A nanobody against a bacterial ArsR-type helix-turn-helix domain

The surface this nanobody covers is made of helices and the short loops beside them. It mixes leucines and alanines, which offer nonpolar footing, with arginines and glutamates, which carry charge. The target is a bacterial HTH arsR-type domain-containing protein, and the binder is a VHH of 116 residues.

Target sequence: MDSSHAVRALSALSQETRLAVFRLLVRAGSEGLAAGRIAEALGVALPTLSFHLKELAQAGLVTSRAQSRFVIYTADYDQMSALLGFLTENCCRGIAAADPATDACCEPVGACEGTPS

Starting binder: QVQLQESGGGLVQAGGSLRLSCVASGRSIEDDVNVWFRQAPGKERKFVAAILDDMTFYAESVKGRFTISRDNAKNTVHLQMNSLKPEDTAVYYCHSFDARYMREYWGKGTQVTVSS

Modelled complex:
């Protein structure tokens, strides 16, 4: 994930309704939720929710599929993991250059490869 | 067996306050979406407020007057209702939605009557 993609993802999450929708979909896991269920659970009108789901989808945070007569939305787990990886790369506890021990929190394979020399 | 039990309803004068409580038994509700709905006579059930984690949502008609909260230690959801109006008269239902397992639970409801 590059920095411009990360900015778009963070911008999509920087709204109370979109954040709640995303966290609810994370809980629903791979099963996901239909828009009507999300709207009912959070008290959001369907046209408003559709706009928020579109914003999340355009940022790569949510995907959808047809299942029976419903469109089911799911959080994109790989994109969420990539965003978290981008945010924590080379910067554990905000002191990346001061302590070699902070390399332990960047220890995932490939996590530090994004540091230019 | 999961049960949601509302309490705290009653008759109150316009401008008054009530505090509703919904006590859950049989499972923890702290990971659910906890919702208050209300149904006035002859009308469909309408959303009032919801809490997910620490995020809260309100119907426009109650924003600024009602406050939803959750006490996880007591497995209880509250609705503080201030500045009550006659149009707030309804049966108030506690609802808990567990998105992890696609399960929902409903209380029996508690009557709130606001006289002018």
């Amino acid at each position: 994930m590059d920095s411009s993609h990360a900015v778009r993802a963070l911008s999509a999450l920087s709204q109370e309704t979109r954040l709640a929708v995303f966290r609810l979909l994370v809980r629903a896991g791979s099963e996901g939720l239909a828009a009507g269920r999300i709207a009912e659970a959070l008290g959001v009108a369907l046209p408003t929710l559709s706009f928020h789901l579109k914003e999340l989808a355009q940022a790569g945070l949510v995907t959808s599929r047809a299942q029976s007569r419903f469109v089911i939305y799911t959080a994109d787990y790989d994109q969420m993991s990539a965003l978290l990886g981008f945010l924590t790369e080379n910067c554990c506890r905000g002191i990346a250059a001061a302590d070699p021990a902070t390399d332990a929190c960047c220890e995932p394979v490939g996590a530090c490869e994004g540091t230019p020399s | 067996q999961v049960q949601l039990q509302e309490s705290g309803g009653g008759l109150v004068q316009a401008g008054g306050s009530l505090r509703l409580s919904c006590v859950a038994s049989g499972r923890s509700i702290e990971d659910d979406v906890n919702v208050w709905f209300r149904q006035a006579p002859g009308k469909e059930r309408k959303f009032v407020a919801a809490i997910l984690d620490d995020m809260t949502f309100y119907a426009e008609s109650v924003k600024g007057r009602f406050t939803i909260s959750r006490d996880n230690a007591k497995n209880t959801v509250h609705l503080q209702m201030n500045s009550l109006k006659p149009e707030d008269t309804a049966v108030y239902y506690c609802h808990s939605f567990d998105a992890r397992y696609m399960r929902e639970y409903w209380g029996k409801g508690t009557q709130v009557t606001v006289s002018s």

Every structure and binding effect described here comes from computation, and none from measurement. Residues are numbered sequentially along each chain, without an antibody numbering scheme. Each mutant carries one or more swaps in the binder and is compared with the baseline, the best design up to that point.

1. Q: Binder F97, in CDR3, packs against target L33 and R37. Is predicted binding lost with F97R? A: Yes, it declines sharply, and the starting design stays the baseline. The mutant has no dependable pose. Arginine probably suits this spot poorly because it removes a nonpolar ring and brings a positive charge near target R37.

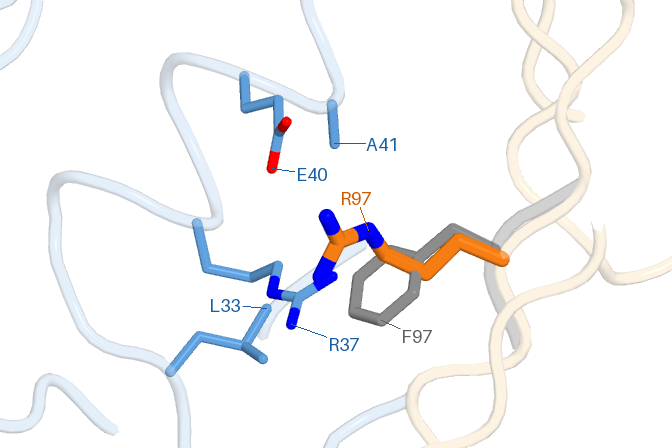
F97R laid onto the baseline pose near target L33, R37, E40 and A41, with the old side chain gray, the new one orange and target residues blue. Only one of the repeated predictions is pictured each time, with dashes for its possible hydrogen bonds; the description keeps to bonds found in a majority of the models.

2. Q: In CDR2, binder D53 forms salt bridges with target R23 and R27. What verdict would you give D53Q? A: Strongly unfavourable; predicted binding goes far down, and the swap is dropped. The complex can no longer be placed with confidence. Glutamine can hydrogen-bond but is neutral, which suggests that these arginines need a negative partner.

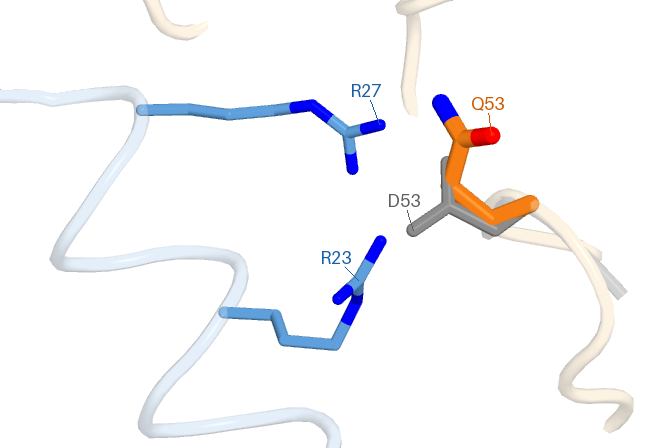
D53Q overlaid on the baseline pose, with target R23 and R27.

3. Q: Binder D31, in CDR1, makes a backbone hydrogen bond to target R27. How would you characterise the outcome of D31N? A: Improved binding is predicted, and this mutant becomes the baseline. N31 keeps the same bond, which apparently does not depend on a charged side chain. The contacts do not explain the gain itself.

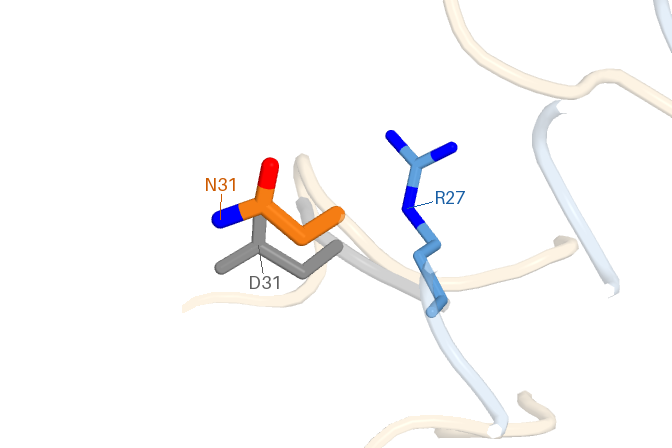
D31N beside target R27.

4. Q: Binder L52, in CDR2, rests on target A20, L24 and R27, while F97 covers target L33 and R37. Should L52P+F97M be avoided? A: Yes, predicted binding drops steeply, so neither swap is kept. No reliable pose emerges. Proline may distort CDR2, and flexible methionine may be a poor substitute for a flat ring, but their effects cannot be separated.

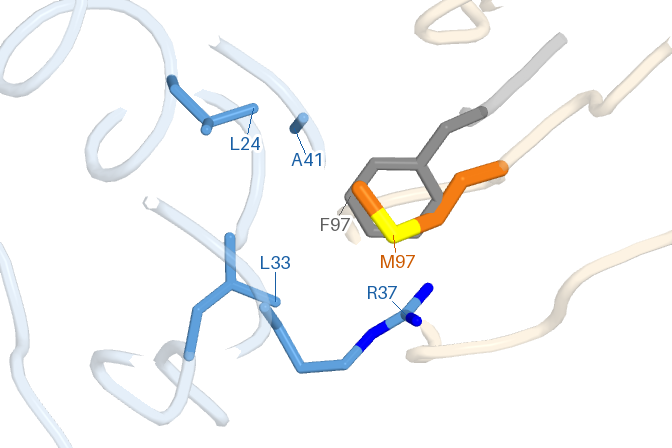
The F97M swap, with target L24, L33, R37 and A41.

5. Q: Binder D53 pairs with target R23 and R27, and nearby M55 lies against target L19 and A20. Does D53F+M55F cost binding? A: Yes, the predicted loss is large and the baseline stands. How the mutant would dock is uncertain. Losing the charge at 53 could be enough, judging by D53Q, so this says little about phenylalanine at 55.

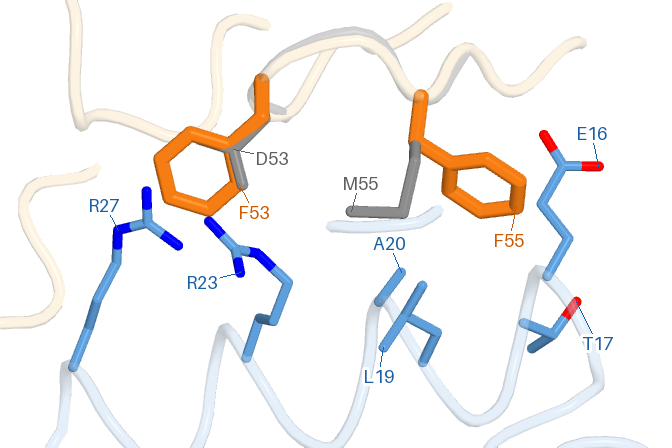
D53F+M55F laid onto the baseline pose, with target E16, T17, L19, A20, R23 and R27.

6. Q: In CDR3, binder R100 packs against target R27, and E104 makes a salt bridge with target R37. What is your verdict on R100Q+E104H? A: Very unfavourable; computed binding falls a long way, and the pair is discarded. There is no trustworthy pose to inspect. Histidine gives up the negative charge facing R37 and glutamine shortens the side chain against R27, so either or both could be responsible.

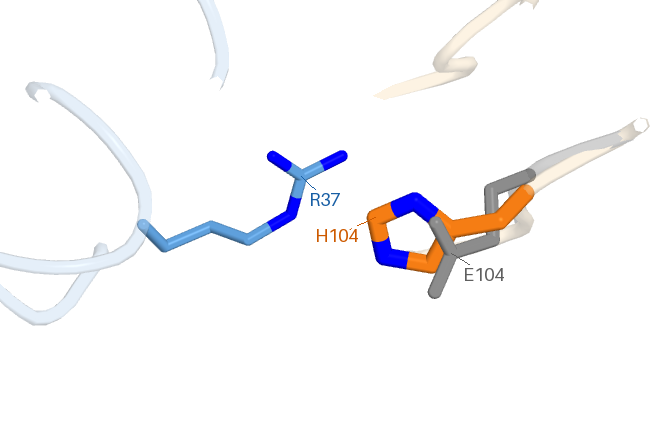
E104H overlaid on the baseline pose beside target R37.

7. Q: Take that same salt bridge between binder E104 and target R37. How would you describe binding after E104D? A: It is predicted to improve, and the baseline now carries D31N+E104D. D104 still pairs with R37. Aspartate offers the same charge on a side chain one carbon shorter, which may hold the bridge with less flexibility to give up.

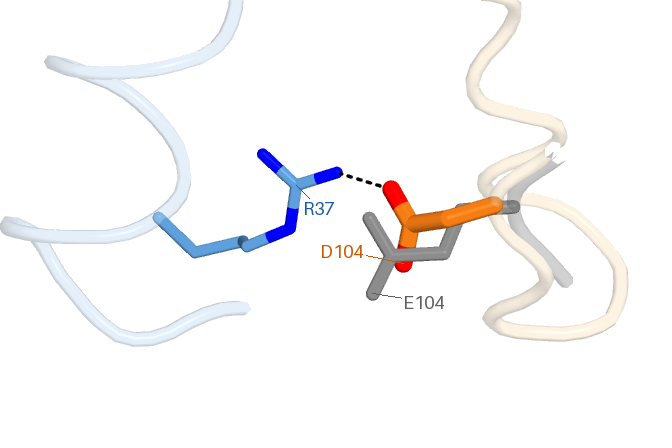
E104D beside target R37.

8. Q: Binder L52 touches target A20, L24 and R27, and F57, also in CDR2, sits on target T17, A20 and L42. Is L52P+F57Y one to avoid? A: Yes, modelled binding drops heavily and the baseline is unchanged. No convincing pose is found. Proline at 52 is a suspect, since it also appears in mutant 4, but it has company both times. The hydroxyl added at 57 might also fit badly against this largely nonpolar patch.

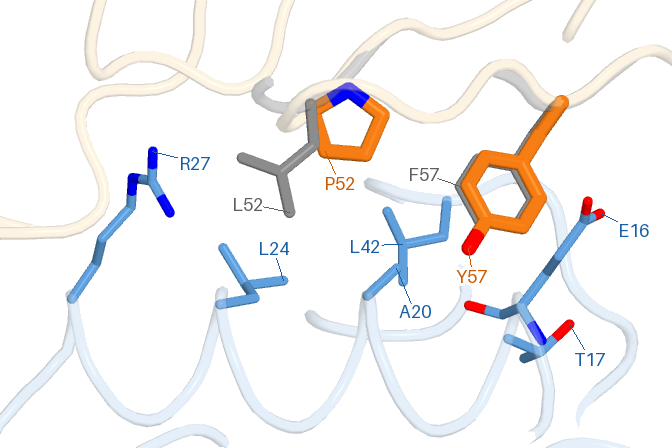
L52P+F57Y laid onto the baseline pose, with target E16, T17, A20, L24, R27 and L42.

9. Q: Binder L52 lies against target A20, L24 and R27. Is binding lost with L52V? A: No, it is predicted to be roughly preserved, which is not enough to replace the baseline. The smaller valine only grazes target A20, R27 and L42, while binder A99 moves its packing from target A28 to L24. Close packing by residue 52 seems dispensable, perhaps because A99 takes over some of it.

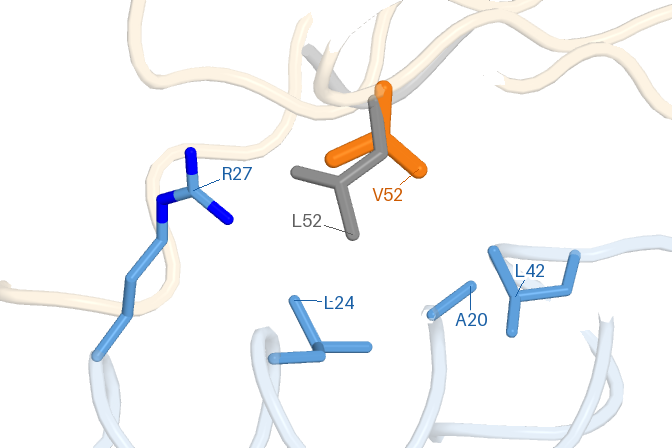
L52V with target A20, L24, R27 and L42.

10. Q: Binder F97 still rests on target L33 and R37. What verdict would you give F97Q? A: Strongly unfavourable; expected binding goes far down, and F97 stays. The mutant lacks a well-defined pose. Glutamine is neutral, so charge repulsion is unlikely to be the whole story of F97R. Loss of the nonpolar ring would account for both results.

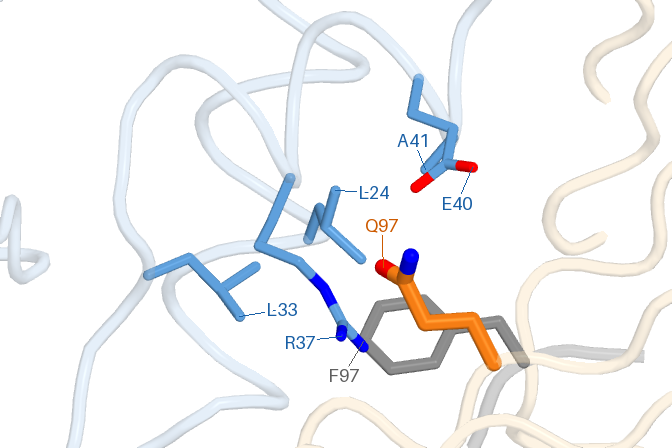
F97Q with target L24, L33, R37, E40 and A41.

11. Q: Binder R100 packs against target R27, placing like charges close together. Can you characterise the outcome of R100D? A: Predicted binding is severely impaired, and the swap is left behind. D100 hardly reaches R27 and makes no salt bridge, although binder A99 gains packing on that residue. Arginines can lie against one another despite their charge, so the length and flat tip of R100 probably matter more here than an opposite charge.

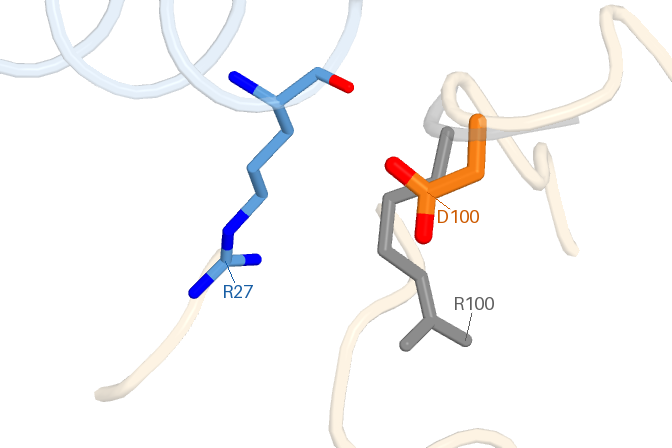
R100D beside target R27.

12. Q: Binder F97 packs on target L33 and R37, and D104 forms a salt bridge with that same arginine. Should F97Y+D104E be avoided? A: Yes, computed binding drops, and the baseline holds. Y97 packs on R37 and hydrogen-bonds to it but loses the L33 contact, while E104 keeps the bridge. D104E undoes the gain of mutant 7 and could explain the decline alone, so tyrosine's own effect remains open.

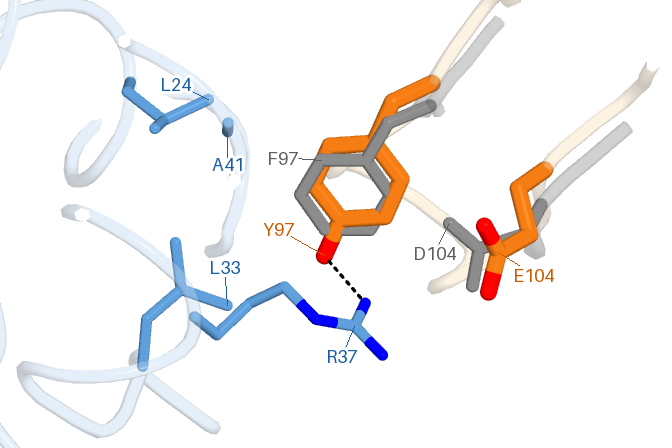
F97Y+D104E with target L24, L33, R37 and A41.

13. Q: Binder V35, in CDR1, just brushes target A41, and L52 packs on target A20, L24 and R27. Does binding suffer with V35D+L52V? A: No, a gain is predicted, and both swaps join the baseline. D35 lightly touches target E40 and A41, and V52 skims target A20, R27 and L42. Elsewhere, binder V33 gains packing on target L24 and L42, F57 reaches target V44, and A99 leaves target A28. Since L52V alone is neutral, the gain points to V35D or to the combination. The nanobody may settle more snugly, as D35's own faint contacts, including one with another acid, do not explain the benefit.

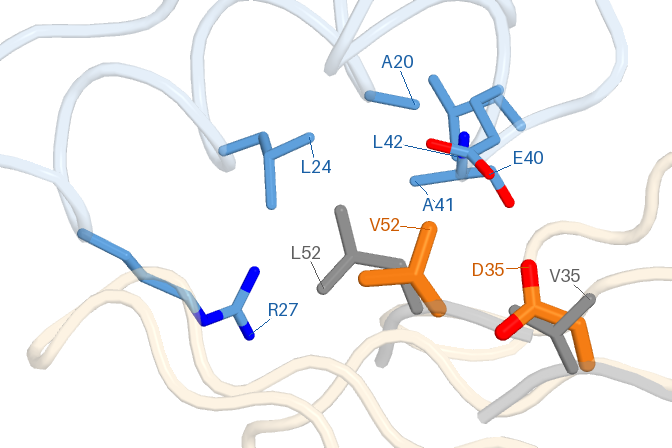
V35D+L52V with target A20, L24, R27, E40, A41 and L42.

14. Q: Binder V52 is in loose contact with target A20, R27 and L42, while F57 covers target T17, A20, L42 and V44. How would you judge V52F+F57N? A: Unfavourable; predicted binding goes down, and neither swap is kept. F52 packs broadly on target A20, R23, L24, R27 and L42, and N57 hydrogen-bonds to the backbone of target L42 and G43. Binder A50 gains target L42 and A99 gains target R27 and A28, but M55 loses target L19. The new contacts may fail to repay the loss of the ring at 57, or F52 may crowd the interface.

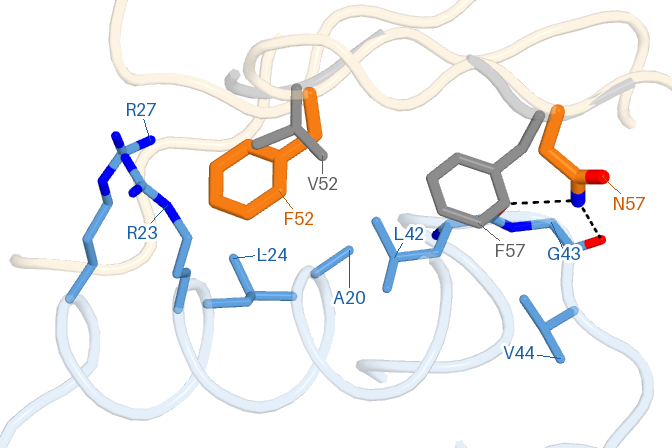
V52F+F57N with target A20, R23, L24, R27, L42, G43 and V44.

15. Q: Binder D35 grazes target E40 and A41, and F97 lies on target L33 and R37. How would you sum up D35I+F97Q? A: Greatly impaired binding is expected, so the baseline remains. The docking becomes unreliable. F97Q is already very damaging alone, which leaves the effect of isoleucine at 35 unknown.

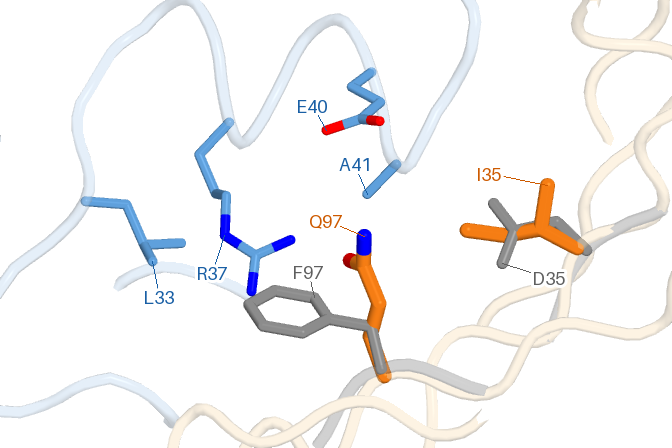
D35I+F97Q overlaid on the baseline pose, with target L33, R37, E40 and A41.

16. Q: Binder F97 contacts target L33 and R37, and A99, also in CDR3, now packs on target L24. Would you steer clear of F97L+A99D? A: Yes, predicted binding plunges and the pair is dropped. No credible pose remains. Leucine is nonpolar but lacks the flat ring, and aspartate puts a charge where alanine met a leucine. Either change could do the damage.

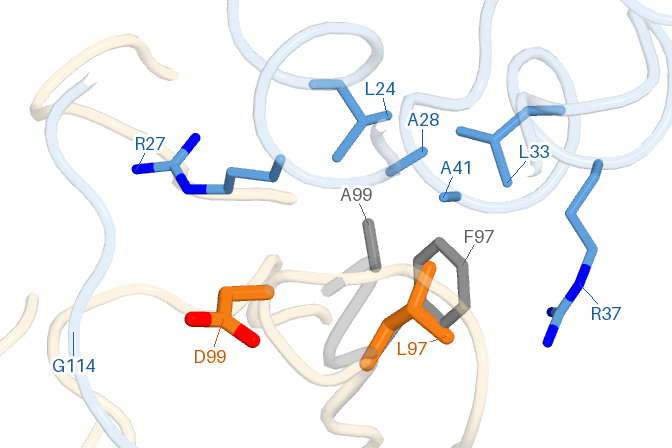
F97L+A99D laid onto the baseline pose, with target L24, R27, A28, L33, R37, A41 and G114.

17. Q: Binder Y101, in CDR3, has no lasting contact with the target. Is binding lost with Y101D? A: Yes, a large decline is predicted, and Y101 stays. D101 makes no steady contact either, yet the pose shifts and binder F57 loses its packing on target V44. The effect appears indirect: the tyrosine may support the shape of CDR3, or the new charge may disturb it.

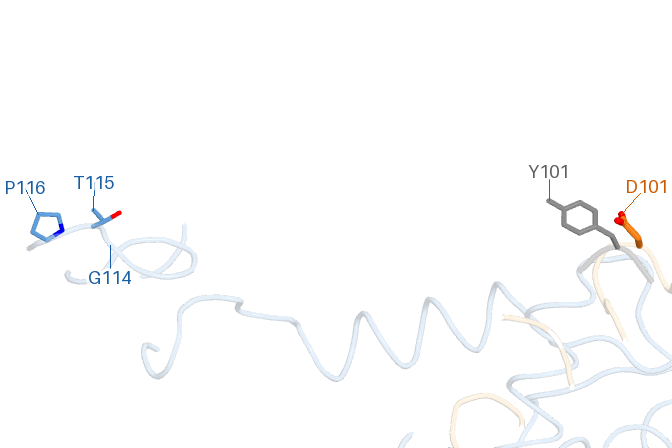
Y101D with target G114, T115 and P116.

18. Q: Binder G26, in CDR1, makes no persistent contact with the target. What verdict would you give G26D? A: Neutral; predicted binding is about flat, and the baseline is retained. D26 also stays clear of the target, so this position probably has room for a side chain but little to offer the interface.

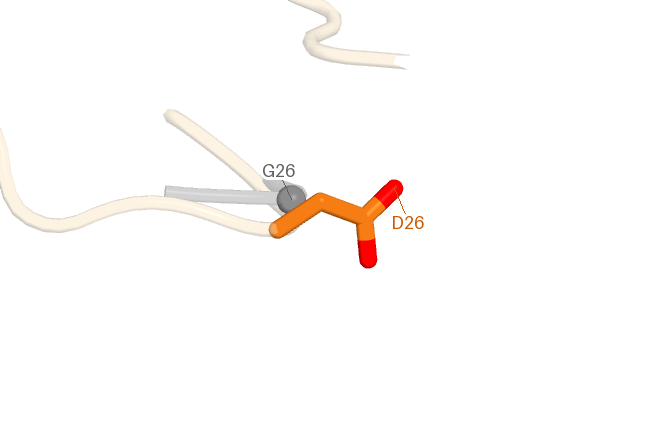
G26D, with no target residue close enough to be drawn.

The best design overall is mutant 13, which carries D31N+V35D+L52V+E104D. It is predicted to bind far better than the starting nanobody, and its interface is modelled with confidence.

Final binder: QVQLQESGGGLVQAGGSLRLSCVASGRSIENDVNDWFRQAPGKERKFVAAIVDDMTFYAESVKGRFTISRDNAKNTVHLQMNSLKPEDTAVYYCHSFDARYMRDYWGKGTQVTVSS

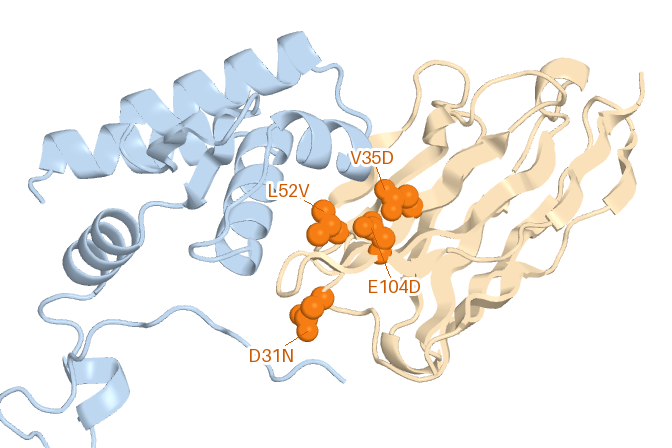
The whole final complex, with the target pale blue, the binder pale orange and the side chains that differ from the start as orange spheres.

What does this target want from a binder? The predictions favor well-placed acids facing its arginines: aspartate at binder 53 for target R23 and R27, and aspartate over glutamate at 104 for target R37. An acid is not preferred at every position near an arginine, though. Against target R27, asparagine does better at 31, where the bond involves the backbone, and arginine does far better at 100.

The predictions also favor nonpolar cover for the rest of the site. The clearest case is binder F97 on target L33 and R37. In the final model, F57 covers target T17, A20, L42 and V44, M55 meets L19 and A20, and A99 meets L24, although these binder positions are only ever changed alongside others. Binder V33, M102 and framework F47 add further packing, untested by any swap. Valine is enough at 52, and is favored together with aspartate at 35.

The changes the predictions most clearly disfavor are removing the charge at 53, putting arginine or glutamine at 97, and introducing aspartate at 100 or 101, even though 101 has no steady target contact. Proline at 52 also deserves caution, with the caveat that it appears only in double mutants.